Q: What is the target?

A: An SMI1/KNR4 family protein from Actinomycetes, possibly just one domain. The binder is a nanobody. All structures and outcomes here come from a prediction model and may not match real binding.

Q: The target sequence is: MTEMTINGLPLPAALAAAIEEERWVAPSDETILEQVFTEKPQDPSFYTFDYMQVENQQWQGVATRHPELCGTPDDSMPPGDIDPNLSVLIGDLGYDMPFALDFRTSRTAPRVIYASLSSGLWITVATRIEDLLTKLGLQSASSASSPTDEHPTPWSSRPET

The starting nanobody is: QVQLQQSGGGLVQAGGSLRLSCAASGRTDSIYFVGWFRQAPGKEREFVGGINWIRGRTTYADSVRGRFTISRDDAKATVYLQMNSLKPEDTAVYYCATSDTKFLGRSPKIYAIWGQGTQVTVSS

Predicted complex (target, then binder):
Amino acid sequence: MTEMTINGLPLPAALAAAIEEERWVAPSDETILEQVFTEKPQDPSFYTFDYMQVENQQWQGVATRHPELCGTPDDSMPPGDIDPNLSVLIGDLGYDMPFALDFRTSRTAPRVIYASLSSGLWITVATRIEDLLTKLGLQSASSASSPTDEHPTPWSSRPET
Amino acid sequence: QVQLQQSGGGLVQAGGSLRLSCAASGRTDSIYFVGWFRQAPGKEREFVGGINWIRGRTTYADSVRGRFTISRDDAKATVYLQMNSLKPEDTAVYYCATSDTKFLGRSPKIYAIWGQGTQVTVSS
């Protein structure tokens, strides 16, 4: 089981690994962000786990006080809205441009949704975090390589005295 | 409640610099974000930039990026707007404002508390 949780919601293993391996960072080529999110980034920030905890501690209260942040259900650009109790903010493209895991569809494989500046709706940008990582070029190269389960001493045999 | 007292401003030649201050008092532990806005005669109030009160992360409107810098002094509970390379089109009344959120931070509607305003005039 993954050990990273935010407000009782488990981060997907792929995201937890990316955070631990310091791969969860905004791509330097911002055209990639614009293609994936369909909006130009303004100062993107992909959250470290500590920052994620702080931002999400405040998110539920802020969404209650400012319900317009939560959008409106929309069938043509689903979901259109966000449930602050079943979401985790994981980054932003700028202060008004957060994106989140949406656990309404799955506790183990939440989708990624983004607060579109132009529409005020939360739109799906990836159905799984692994797909987002691939689109952004943040997937682990080592996850496609050989097993790394080596014993503690790969040279356990010694030369005879 | 929170109270905001602005200072600084005045008349400066194009290319010059000014520093505006926004001192917070009262229940400053309720502040999350401080925004700077400006309003020129006959125009709508526009976002200039802002700062996360706790973490110090800043953001700027494109029209001022690279020329204006926002900073804070925690001991004085004060936010500063350093304006460099001023242009005549920067002439406006400048306002600071506070919000309990960074979200929709370019919209004046999320700001509950406003400073009194400070005139900045940039002569050509």

Where is the site?

A: With each chain numbered sequentially, it spans the target's helical residues E55, W59, V62 and L69, strand residues L89 and D92, and loop residues Q42, D43, Y95 and D96. Substitutions are always in the binder, and the baseline is the best design so far.

Q: Which binds more tightly, the G50T variant or the baseline?

A: The baseline, by prediction. G50 in CDR2 has no steady target contact, yet threonine leaves no reliable pose. There may be little room for a side chain.

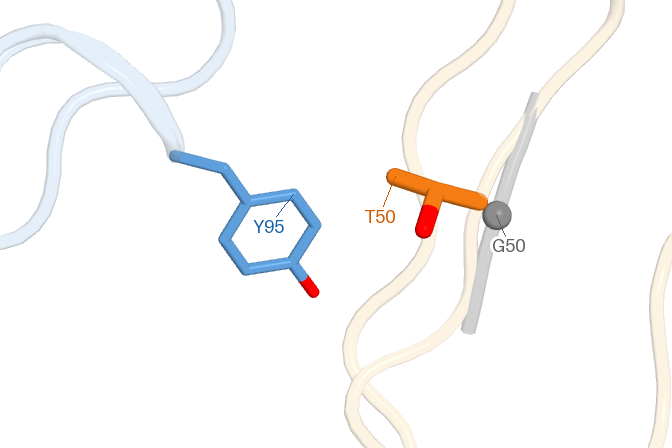
G50T near target Y95, with the old residue gray, the new one orange and target residues blue. Here and below, any dashes link polar atoms that lie close in one sampled model; the discussion ignores those that don't recur across predictions.

Q: Which way does binding move with Y32F/F33Y/K102H/L104P?

A: Sharply downward in the model, with no dependable placement. In the baseline, Y32 hydrogen-bonds to target E55, F33 rests on target Y95, K102 pairs with target E55 and D92, and L104's backbone bonds to target D96. Proline lacks a backbone NH, which may matter, but no substitution is isolated.

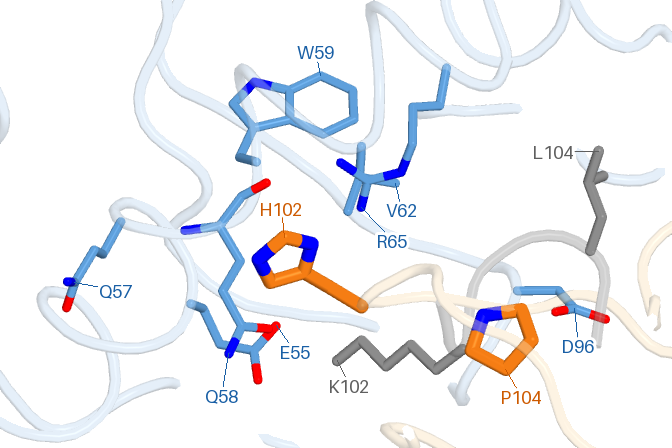
K102H and L104P laid onto the earlier pose, with target E55, W59, V62 and D96.

Q: What does F33Y/I54V/K102Y/S107L do to affinity?

A: It leaves predicted affinity about the same. Y33 still lies against target Y95. Y102 gives up lysine's salt bridges but keeps the hydrogen bond to target Y47 and packs against E55 and Y95, suggesting that a positive charge is dispensable there. Positions 54 and 107 make no steady contact, and L104 loses its backbone bond.

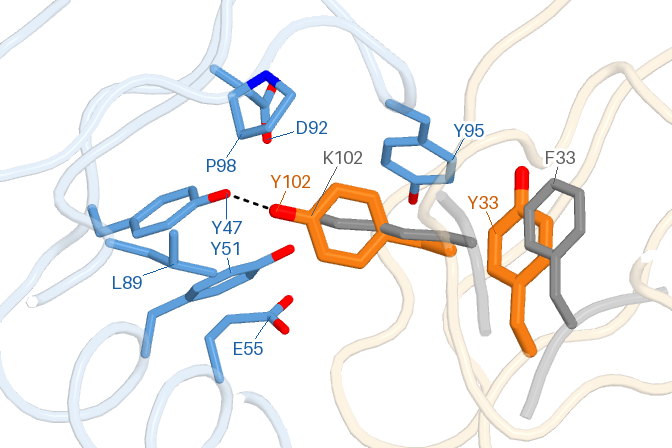
K102Y and F33Y with target Y47, E55, D92 and Y95.

Q: Is L104H likely to strengthen binding?

A: No, it probably weakens it, and the model cannot place the variant confidently. This CDR3 leucine lies against target E68 and L69, where a polar ring may fit less well than an aliphatic chain.

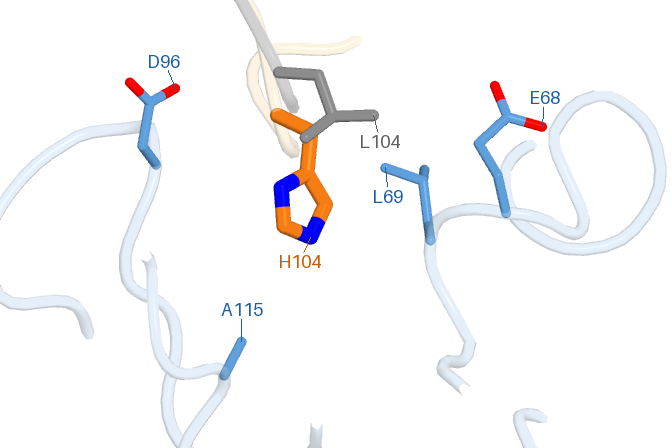
L104H with target E68, L69 and D96.

Q: True or false: with D100E, the binder no longer binds as well as the baseline.

A: False; it is predicted to bind about as well. The longer CDR3 acid keeps the salt bridge to target R65 and adds a hydrogen bond to target H66, while binder Y32 loses its packing with target Q58. The baseline stays.

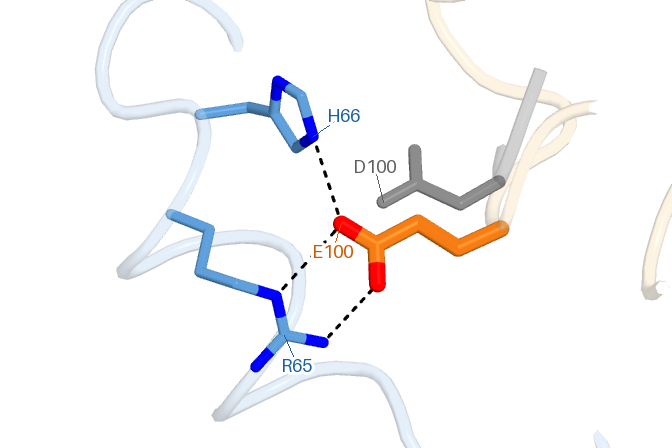
D100E with target R65 and H66.

Q: Does Y32K favor binding or disfavor it?

A: It favors predicted binding and becomes the baseline. The CDR1 tyrosine contacts target E55 and Q58, whereas lysine holds nothing steadily. The pose shifts: binder N52 gains a hydrogen bond and packing with target Y95, and binder T59 bonds to target Q42. The benefit plausibly comes from this reseating.

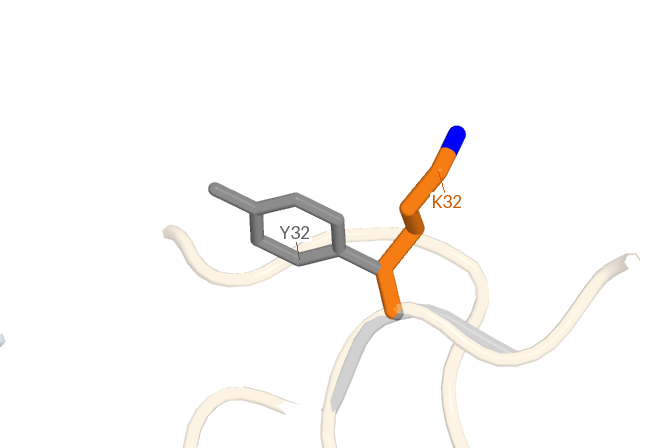
Y32K, with the old binder laid onto the new pose and no target residue close enough to draw.

Q: Which binds more tightly, the N52S variant or the baseline?

A: Neither; the predictions look equivalent, so N52 stays. Serine in CDR2 keeps the packing against target Y95 but loses the hydrogen bond. Binder I110 gains contact with target E68, while G105 and R106 each lose one with target D96.

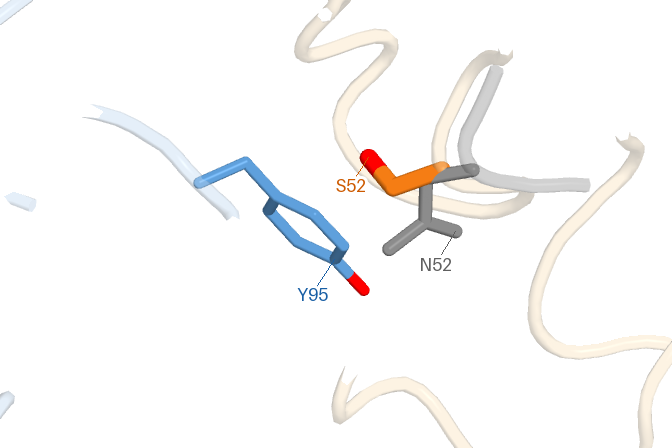
N52S with target Y95.

Q: In which direction does F33S/R55H/R57K/K109M take binding?

A: Steeply downward, the model predicts, and no credible pose remains. R55 and K109 only graze the target, but F33 and R57 both press on target Y95, and R57 forms salt bridges with target D43 and D92. Changing those two is the likelier cause, though unproven.

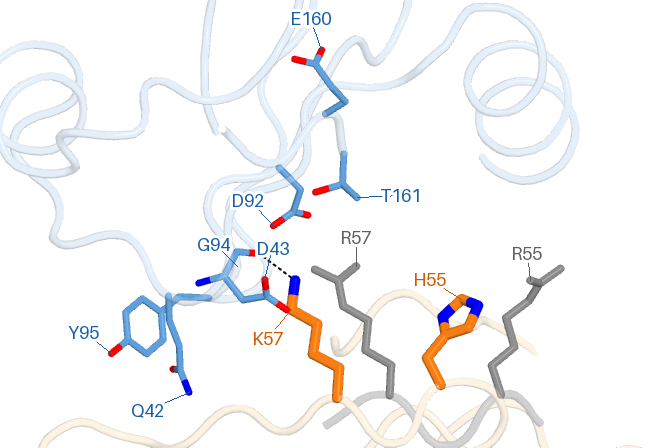
R57K and R55H with target D43, D92, Y95 and E160.

Q: What does N52R/R55G/R106L/I110G do to affinity?

A: It reduces predicted affinity. R52 loses the hold on target Y95, as does binder R57. L106 still touches target L117 but gives up arginine's salt bridge and backbone bond to D96. Positions 55 and 110 have little contact to lose. The losses at target Y95 and D96 may explain the drop.

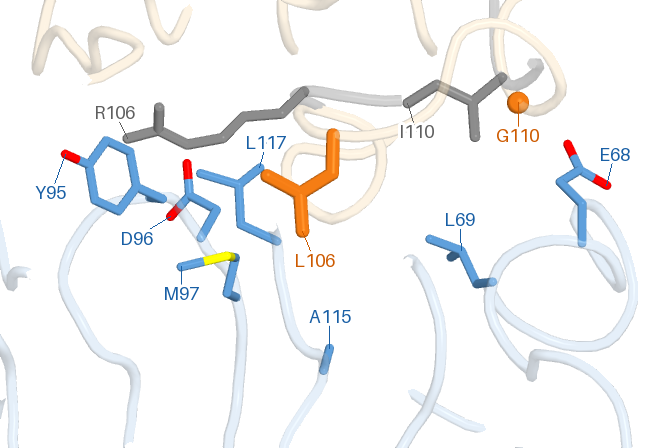
R106L and I110G with target E68, Y95, D96 and L117.

Q: Is R57A/F103Y/L104T/G105S likely to strengthen binding?

A: No, it is expected to weaken it. The pose shifts, A57 loses the salt bridges to target D43 and D92, and S105 loses the backbone bond to target D96. Y103 gains a hydrogen bond to target E55, and T104 leaves target L69 for Y95's backbone. These new bonds apparently fail to compensate.

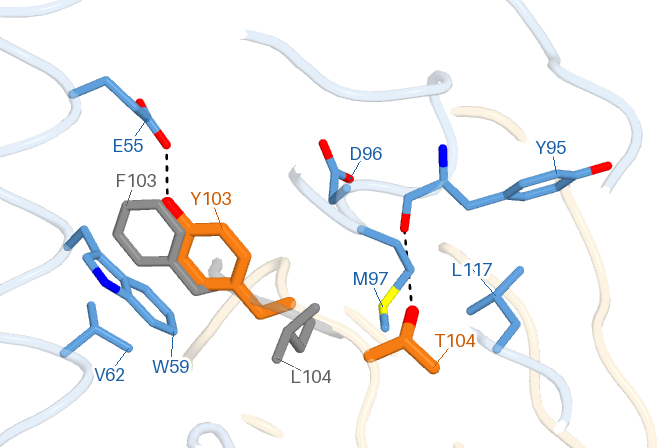
F103Y and L104T with target E55, W59, V62, Y95 and L117.

Q: True or false: with R57D/F103W/L104P/R106K, the binder no longer binds as well as the baseline.

A: True; predicted binding is far weaker, with no trustworthy pose. D57 puts an acid where arginine pairs with target D43 and D92. Tryptophan may crowd F103's pocket by target W59 and L89, while proline and lysine may disturb the loop at target D96. Their effects cannot be separated.

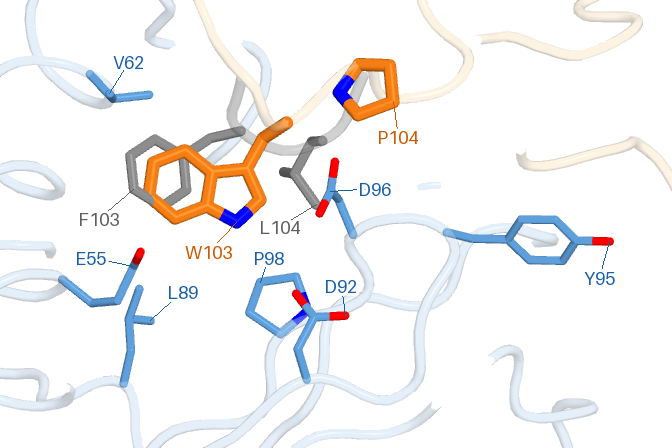
F103W and L104P with target E55, V62, L89 and D96.

Q: Does F33W favor binding or disfavor it?

A: It disfavors it in the prediction. Tryptophan stays against target Y95 and adds a hydrogen bond to D96, but binder N52 loses its bond to target Y95, and binder R57 its links to target D92 and the D43 backbone. The larger ring may displace its CDR2 neighbors.

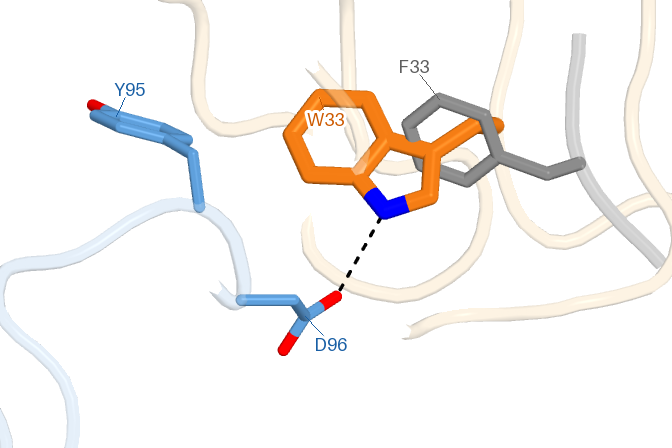
F33W with target Y95 and D96.

Q: Which binds more tightly, the T101I variant or the baseline?

A: The baseline is predicted to. Threonine in CDR3 touches target V62, whereas isoleucine meets H66 and L69. Binder R55 and K102 gain contacts, but N52 and T59 lose their hydrogen bonds to target Y95 and Q42. The extra bulk perhaps unsettles the fit.

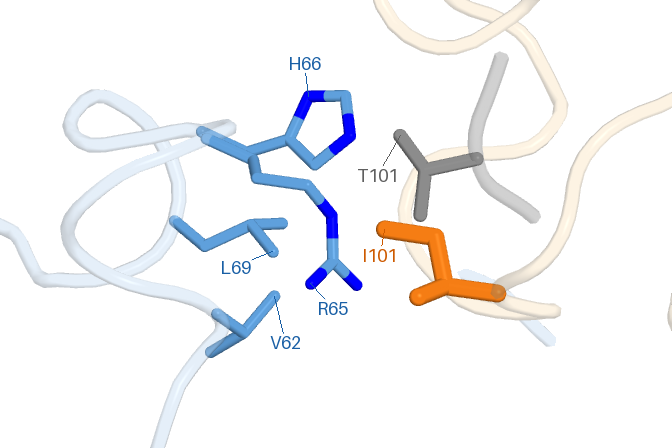
T101I with target V62, H66 and L69.

Q: Which way does binding move with D29F/K102H/G105A/K109S?

A: Upward by prediction, making this the baseline. H102 swaps lysine's salt bridge to target E55 for a hydrogen bond and still packs against Y95. A105 keeps the backbone bond to target D96, and positions 29 and 109 remain peripheral. Binder L104 gains contact with target H66, while N52 loses its packing and D100 and T101 lose contacts. These changes do not clearly explain the gain or single out a substitution.

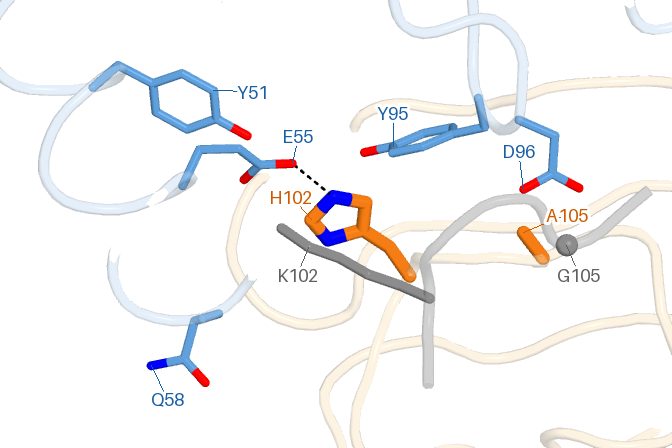
K102H and G105A with target E55, Q58, Y95 and D96.

Q: What does I54V alone do to affinity?

A: It raises predicted affinity and is carried forward. Neither residue at this CDR2 position steadily touches the target, so contacts offer no explanation.

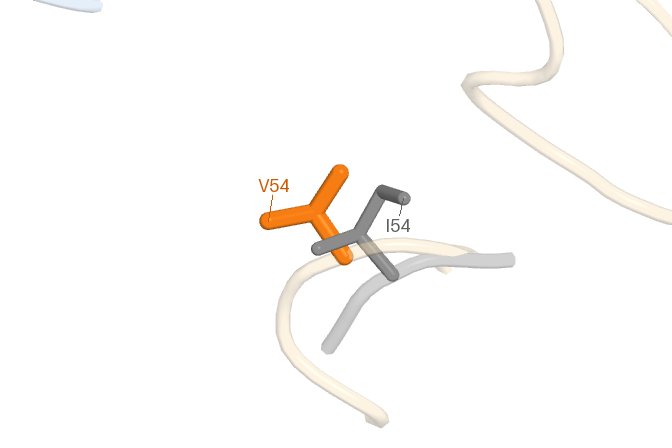
I54V, with no target residue close enough to draw.

Q: Is N52S likely to strengthen binding on this baseline?

A: No, it is predicted to weaken it greatly. Asparagine hydrogen-bonds to target Y95, which serine scarcely reaches. Earlier, serine retained packing there and was tolerated, so its cost seems to depend on the surrounding design.

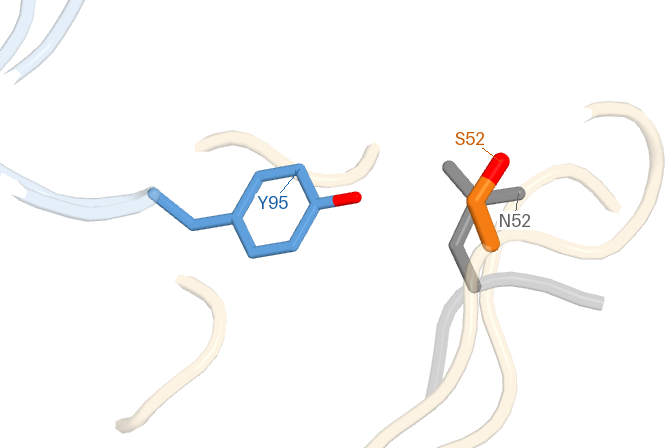
N52S with target Y95.

Q: Which design is best overall?

A: The one carrying D29F/Y32K/I54V/K102H/G105A/K109S, predicted to bind far better than the start, with a confidently modeled interface.

Its sequence is: QVQLQQSGGGLVQAGGSLRLSCAASGRTFSIKFVGWFRQAPGKEREFVGGINWVRGRTTYADSVRGRFTISRDDAKATVYLQMNSLKPEDTAVYYCATSDTHFLARSPSIYAIWGQGTQVTVSS

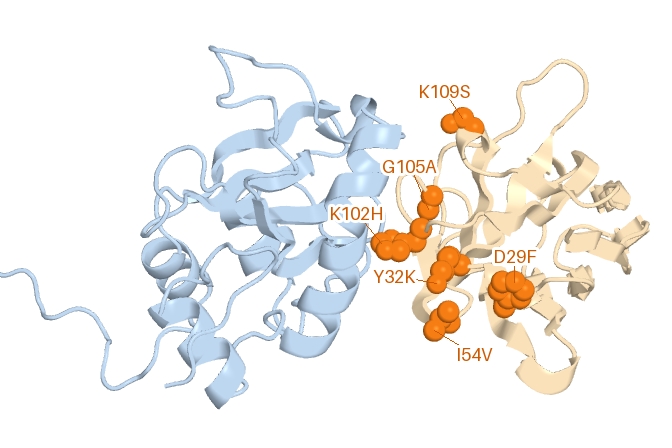
The final complex, with the target pale blue, the binder pale orange and side chains that differ from the start as orange spheres.

Q: What does this target want from a binder?

A: The predictions favor surrounding target Y95 with binder F33, R57, T59 and H102, plus a hydrogen bond from N52. They favor arginines facing the acids: binder R57 at target D43 and D92, and R106 at D96, which also bonds to the binder's backbone at 104 to 106. Hydrophobic F103 and L104 cover the target's W59, V62, L69 and L89 patch. Position 102 appears to need no charge, and lysine at 32 and valine at 54 help without steady contact.

The predictions argue against threonine at 50, tryptophan at 33, isoleucine at 101, histidine at 104 and, in the final design, serine at 52. Replacing R57, F103 or R106, or putting proline at 104, also looks risky, though those changes appear only in combinations.